Scientist: What is the target, and where does the binder sit?

Colleague: It is RsfS, a ribosomal silencing factor from Actinomycetota. An antibody Fv is modelled against a patch of strands, helices and loops that mixes aromatic, aliphatic and charged side chains. All structures and binding outcomes here are computed, not measured.

Scientist: The target sequence is: MKSQWIELALQAINDKLGEETSVVDVGDVIGITDHFVITCGRNTRQVRAIVEEIEDAIKKGTGPSPRRIEGLTDFKWVLMDYGDFVVHVFDLKEHEHYQLDKLWSDAPTEKIV

The starting Fv is: VH: QVQLQESGPGLVKPSETLSLTCTVSGFSIGLLFWHWVRQAPGKGLEWLGVIHANRLPVYNTPFTSRLTISVDTSKNQFSLKLSSVTAADTAVYYCAREDSLGLDHWGQGTLVTVSS VL: EIVLTQSPDFQSVTPKEKVTITCRASQSVDDYLHWYQQKPDQSPKLLIKHATTLQSGIPSRFSGSGSGTDFTLTINSLEAEDAATYYCQQSYGRQFTFGQGTKLEIK

In silico complex, binder last:
Amino acid sequence: MKSQWIELALQAINDKLGEETSVVDVGDVIGITDHFVITCGRNTRQVRAIVEEIEDAIKKGTGPSPRRIEGLTDFKWVLMDYGDFVVHVFDLKEHEHYQLDKLWSDAPTEKIV
Amino acid sequence: QVQLQESGPGLVKPSETLSLTCTVSGFSIGLLFWHWVRQAPGKGLEWLGVIHANRLPVYNTPFTSRLTISVDTSKNQFSLKLSSVTAADTAVYYCAREDSLGLDHWGQGTLVTVSS
Amino acid sequence: EIVLTQSPDFQSVTPKEKVTITCRASQSVDDYLHWYQQKPDQSPKLLIKHATTLQSGIPSRFSGSGSGTDFTLTINSLEAEDAATYYCQQSYGRQFTFGQGTKLEIK
């Protein structure tokens, strides 16, 4: 069962027109976190907007702050570590290169569109 | 603060296996990609390979028969084993973190000497 | 294998001058080329990602340019502390490679 904070993140992503959104169940593989939420912005400005909206939506919903955020220098791949789940926000080019959704091809994955 | 620290024997005999461990603190190793890079004395940087917790390692081609990189997420560590070493494998060995295609955090490096 | 060839191998330079180091890739690496500084007895330090993006804490006198096969690292108004070896590195392929390095010394 996904955390309610993931649903707030997904709504924030949708509100900022995030693309290529998926939720990957990584708990059996990684063991220290349960889910990745993966999404893309078309450019680094939209990546920043998505990241800010996610953090604001979860905070407004009285959820946690991220333990750590990486990638705020260039907004090509922002990693938001919430502990039980991690949000990955890519620009489209960086997402295509890493193909992060294919990295866990055997893991249960819910595509959001 | 993310820190990487290499550890292992500094002296290895020819034909034996070089074994190193990189201990990561301040960041969960399962989230990003982790590299080994070496530098022979007075020479340039040589990339050895990369690992992620959920992916088979990728090795530099000349090393594929001798090199094993592994990860232990429970200890927040990743390791390097290089078999059948010769004097040509004497180098400073670095571990490094990849974040968005750049190696943004490096260990201090550890010198491994291959000598009888 | 994607080979990166740096030029020059070595350069002795005067403080406050502009320094240019080039990196040429054997095939296109898009903008997946990164620059590192390594001072004697220290670990490499990431300066620039994706050809042009200056990393946090790196002085603005450093800049990068190029895409495809030809890349340049520029140090505008060299300082004594910039004496080091500089490496380019590509991450376009599954295997990463480094250039052979460019050593800068102060006259």

Numbering is sequential along each chain, with HC and LC marking the antibody's heavy and light chains. What happens with serine in place of HC Leu101, in CDR-H3?

Colleague: It is a much better predicted binder and becomes the best design so far. Leucine lies against target Glu94, His97 and Tyr98, its backbone hydrogen-bonded to Tyr98. Serine keeps that bond and adds one through its hydroxyl, while LC Tyr32 gains a bond to target Glu94. A small hydroxyl side chain seems to suit these polar surroundings.

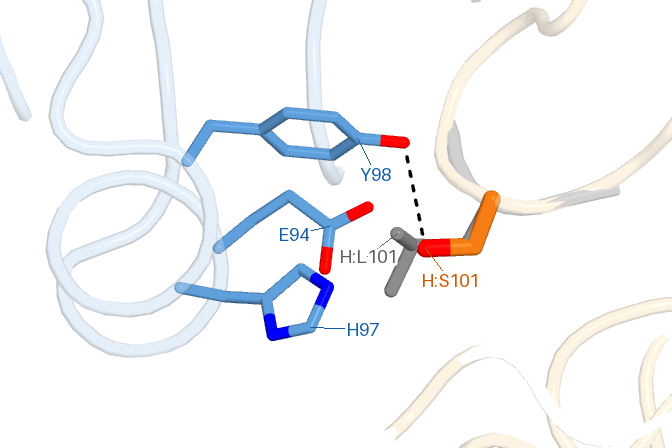
Serine (new, orange) in place of HC Leu101 (old, gray), with target Glu94, His97 and Tyr98 in blue. Here and below, any dashes link polar atoms that lie close in one sampled model; the discussion ignores those that don't recur across predictions.

Scientist: And glycine in place of that HC Ser101?

Colleague: This variant scores far below the serine design. The backbone bond to target Tyr98 survives, but the side-chain bond goes, as does LC His50's bond to target Glu94. Smallness alone is apparently not enough.

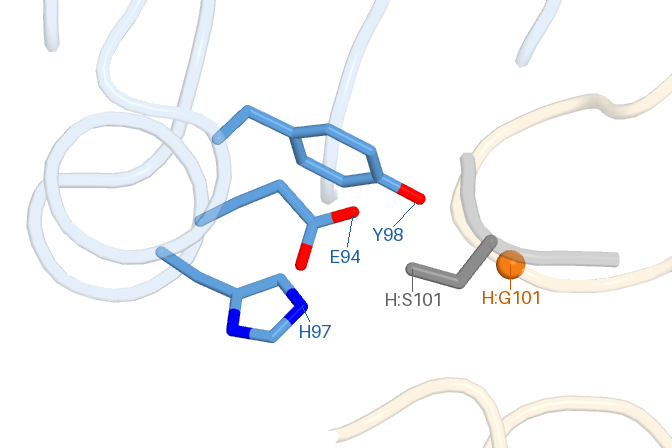
Glycine in place of HC Ser101, with target Glu94, His97 and Tyr98.

Scientist: What about leucine in place of HC Arg55, in CDR-H2?

Colleague: That is expected to reduce affinity sharply. Either residue touches target Leu103. Elsewhere, HC Asn54 gains contact with target Val29, while HC Thr73 loses its hydrogen bond to that valine's backbone. These shifts don't clearly explain so large a drop.

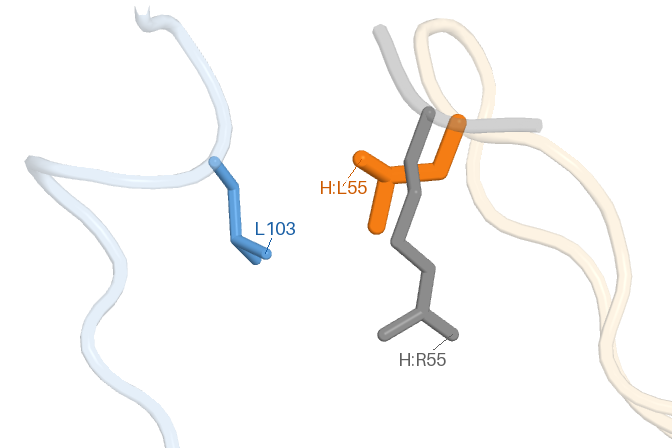
Leucine in place of HC Arg55, with target Leu103.

Scientist: Threonine in place of HC Ser100, in CDR-H3?

Colleague: It is a much poorer predicted binder. Serine hydrogen-bonds to target Glu94, whereas threonine rests against target Trp77 without that bond. The extra methyl may turn the hydroxyl away from its partner.

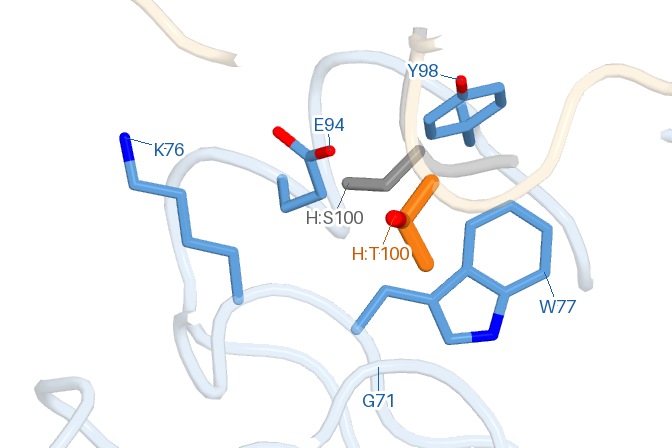
Threonine in place of HC Ser100, with target Lys76, Trp77, Glu94 and Tyr98.

Scientist: How does serine fare in place of HC Gly30, in CDR-H1?

Colleague: It scores far below the best design so far. Glycine only grazes target Ile30 and Phe36. Serine makes firmer contact with Ile30, but HC Thr73 loses its bond to the backbone of target Val29. The loop may need glycine's backbone freedom.

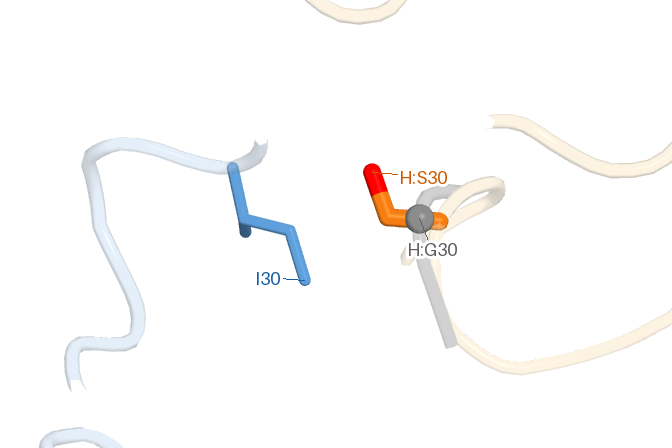
Serine in place of HC Gly30, with target Ile30.

Scientist: And asparagine in place of HC Ser101?

Colleague: The mutation is expected to reduce affinity greatly. Asparagine hydrogen-bonds to target Glu94 and His97 and keeps the backbone bond to Tyr98. However, the side-chain bond to Tyr98 disappears, along with LC Tyr32's bond to Glu94. The larger amide probably fits this polar network less well than a hydroxyl.

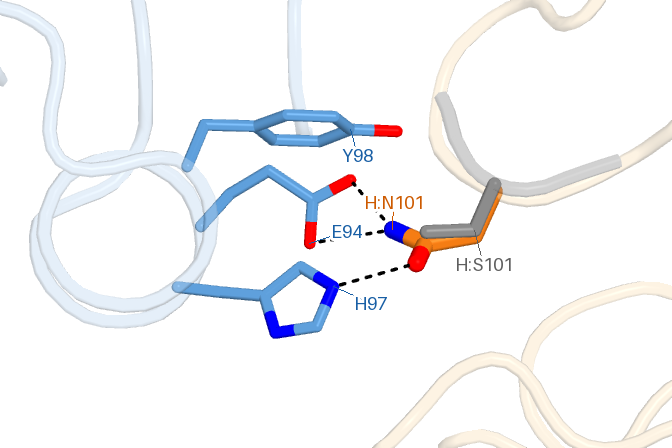
Asparagine in place of HC Ser101, with target Glu94, His97 and Tyr98.

Scientist: What does tyrosine do in place of HC His52, in CDR-H2?

Colleague: It scores above the best design so far and is carried forward with HC Ser101. Histidine contacts only target Trp104. Tyrosine hydrogen-bonds to that tryptophan and also reaches target Leu100 and Leu103. The loop's contacts rearrange: HC Ala53 and Arg55 now meet Trp104, and Arg55 takes over from HC Asn54 in bonding to Leu103's backbone. Fuller coverage of this hydrophobic patch probably helps.

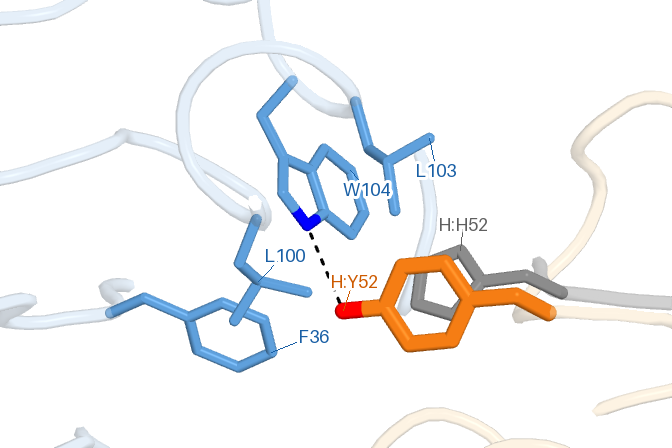
Tyrosine in place of HC His52, with target Phe36, Leu100, Leu103 and Trp104.

Scientist: Histidine in place of HC Phe33, in CDR-H1?

Colleague: That gives a much poorer predicted binder. Phenylalanine nestles among target Trp77, Tyr98, Leu100 and Leu103. Histidine keeps the aromatic partners but loses the leucines, suggesting that it is too small or too polar here.

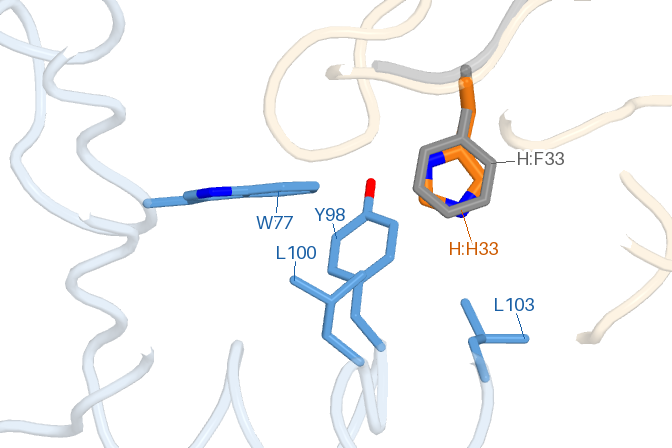
Histidine in place of HC Phe33, with target Trp77, Tyr98, Leu100 and Leu103.

Scientist: What about phenylalanine in place of LC His50, in CDR-L2?

Colleague: It scores below the best design so far. Both rings lie against target Lys76, but phenylalanine cannot make histidine's hydrogen bond to target Glu94. HC Arg55 also loses its bond to target Leu103. Lost polarity, added bulk or both could be responsible.

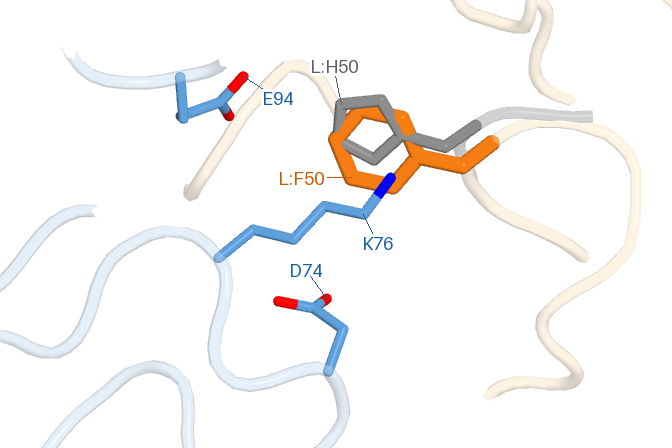
Phenylalanine in place of LC His50, with target Asp74, Lys76 and Glu94.

Scientist: Lysine in place of HC Gly30?

Colleague: Affinity is expected to fall. Where glycine brushes the target, lysine finds no lasting partner. Together with the serine result, this suggests that the position prefers no side chain.

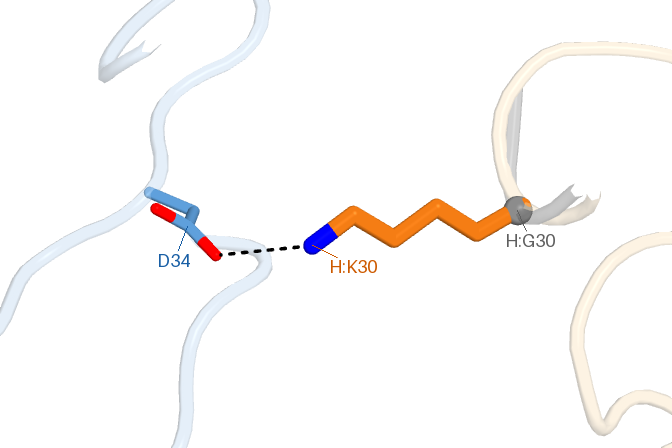
Lysine in place of HC Gly30, with target Asp34.

Scientist: And glutamine in place of LC His50?

Colleague: It scores about level with the best design so far, so histidine stays. Glutamine preserves the contact with target Lys76 and the bond to Glu94, so an amide can apparently stand in for the ring. An added hydrogen bond to Lys76 brings no evident gain.

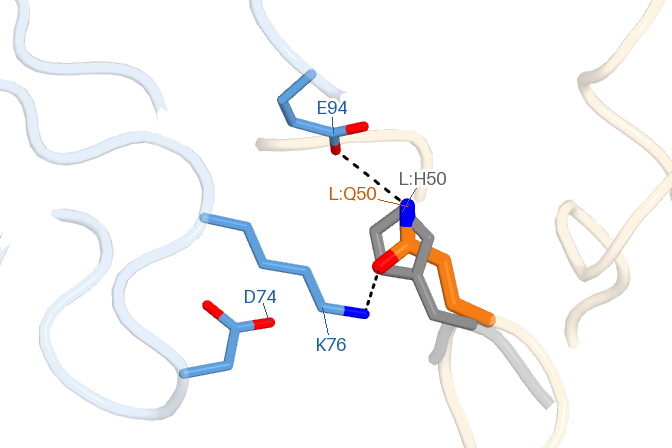
Glutamine in place of LC His50, with target Asp74, Lys76 and Glu94.

Scientist: With HC Tyr52 now present, what does threonine do in place of HC Ser100?

Colleague: It is again a poorer predicted binder. Serine here touches target Trp77 and bonds to Glu94, while threonine only leans on target Lys76. The Glu94 bond vanishes in both backgrounds, making its loss a likely cause.

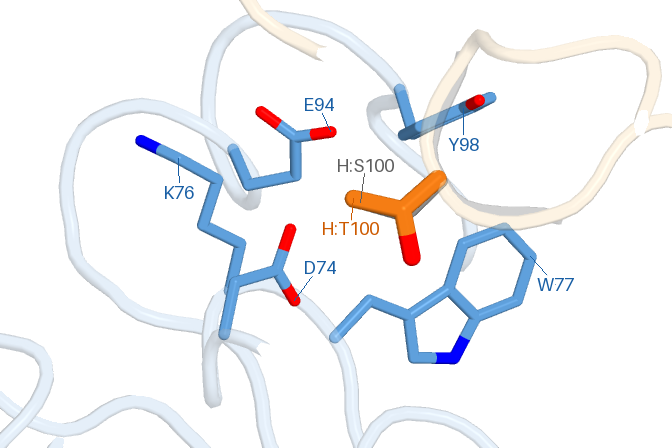
Threonine in place of HC Ser100, with target Asp74, Lys76, Trp77, Glu94 and Tyr98.

Scientist: Methionine in place of HC Glu98, in CDR-H3?

Colleague: This variant scores far below the best design so far. Methionine still sits against target Tyr98 but lacks glutamate's hydrogen bond to it. New LC contacts with target Glu94 and Thr73 don't compensate, so that tyrosine seems to need a good acceptor.

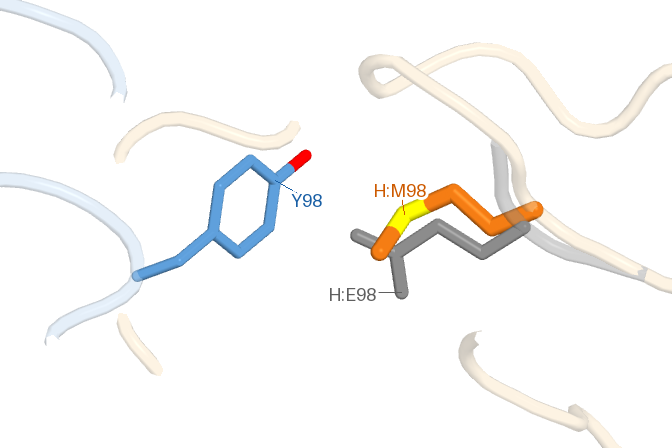
Methionine in place of HC Glu98, with target Tyr98.

Scientist: How about tyrosine in place of LC His50?

Colleague: It is expected to reduce affinity. Tyrosine keeps both the contact with target Lys76 and a hydrogen bond to Glu94, so the contacts don't explain the drop. Since phenylalanine also does worse, larger rings may fit awkwardly.

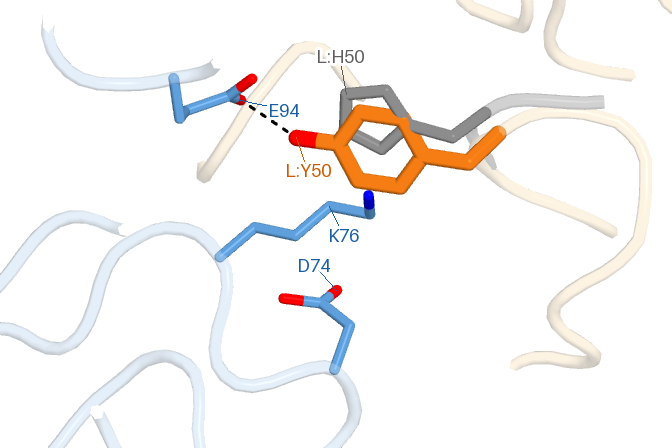
Tyrosine in place of LC His50, with target Asp74, Lys76 and Glu94.

Scientist: Serine in place of HC Leu32, in CDR-H1?

Colleague: The result is a poorer predicted binder. Leucine covers target Trp77 and Leu79, whereas serine makes no consistent contact, and HC Leu31 loses touch with Leu79 too. A short polar group probably leaves this hydrophobic strand surface underfilled.

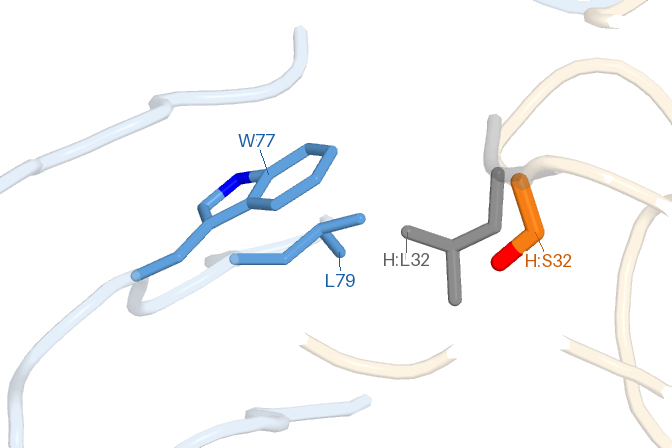
Serine in place of HC Leu32, with target Trp77 and Leu79.

Scientist: And phenylalanine in place of HC Asp99, in CDR-H3?

Colleague: That mutation is expected to enhance affinity and is kept. Aspartate puts a negative charge near the similarly charged target Glu70. Phenylalanine instead spreads over target Glu70, Gly71, Trp77 and Leu79, although HC Phe27 gives up contact with Glu70 and HC Leu31 with Leu79. HC Ser101 also gains a bond to target Glu94. Relief of repulsion and new packing may both contribute.

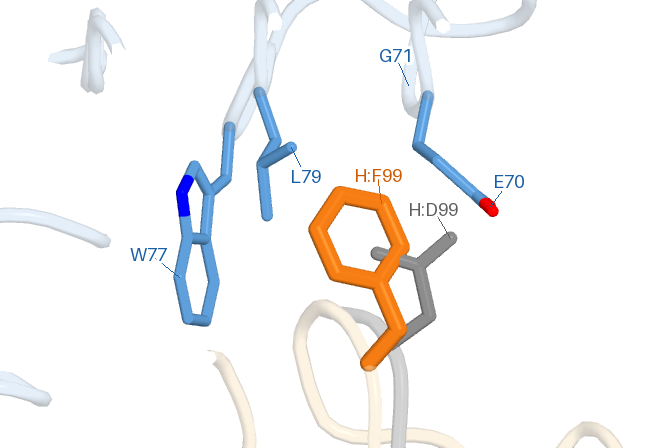
Phenylalanine in place of HC Asp99, with target Glu70, Gly71, Trp77 and Leu79.

Scientist: Which design is best overall?

Colleague: The one combining HC Tyr52, Phe99 and Ser101, a much better predicted binder than the start. Its sequence is: VH: QVQLQESGPGLVKPSETLSLTCTVSGFSIGLLFWHWVRQAPGKGLEWLGVIYANRLPVYNTPFTSRLTISVDTSKNQFSLKLSSVTAADTAVYYCAREFSSGLDHWGQGTLVTVSS VL: EIVLTQSPDFQSVTPKEKVTITCRASQSVDDYLHWYQQKPDQSPKLLIKHATTLQSGIPSRFSGSGSGTDFTLTINSLEAEDAATYYCQQSYGRQFTFGQGTKLEIK

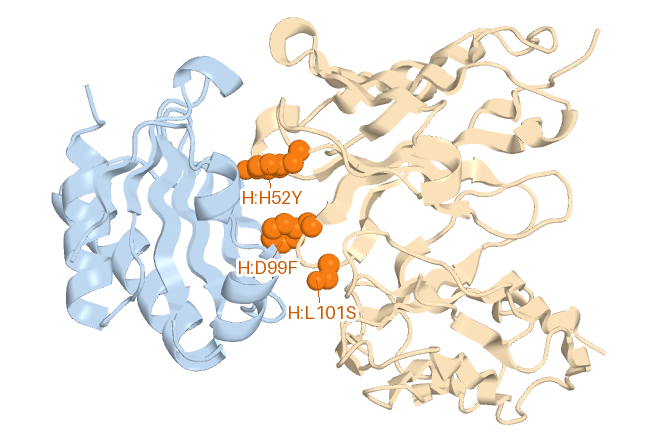
The final complex, with the target pale blue, the binder pale orange and side chains that differ from the start as orange spheres.

Scientist: So what does this target want from a binder?

Colleague: The predictions favor hydrophobic and aromatic side chains over target Trp77, Leu79, Leu100, Leu103 and Trp104, supplied by HC Leu32, Phe33, Tyr52 and Phe99. Around target Glu94 and Tyr98, they favor closely fitted hydrogen-bond partners: serines at HC 100 and 101, glutamate at HC 98, and histidine or glutamine at LC 50. They also favor keeping HC Gly30 and HC Arg55, whose side chain forms a salt bridge with target Asp106 in the final model.

They disfavor an acid at HC 99, smaller polar residues at HC 32 and 33, extra bulk at HC 100 or 101, and larger rings at LC 50, as well as stripping the hydrogen-bonding group from HC 98 or 101.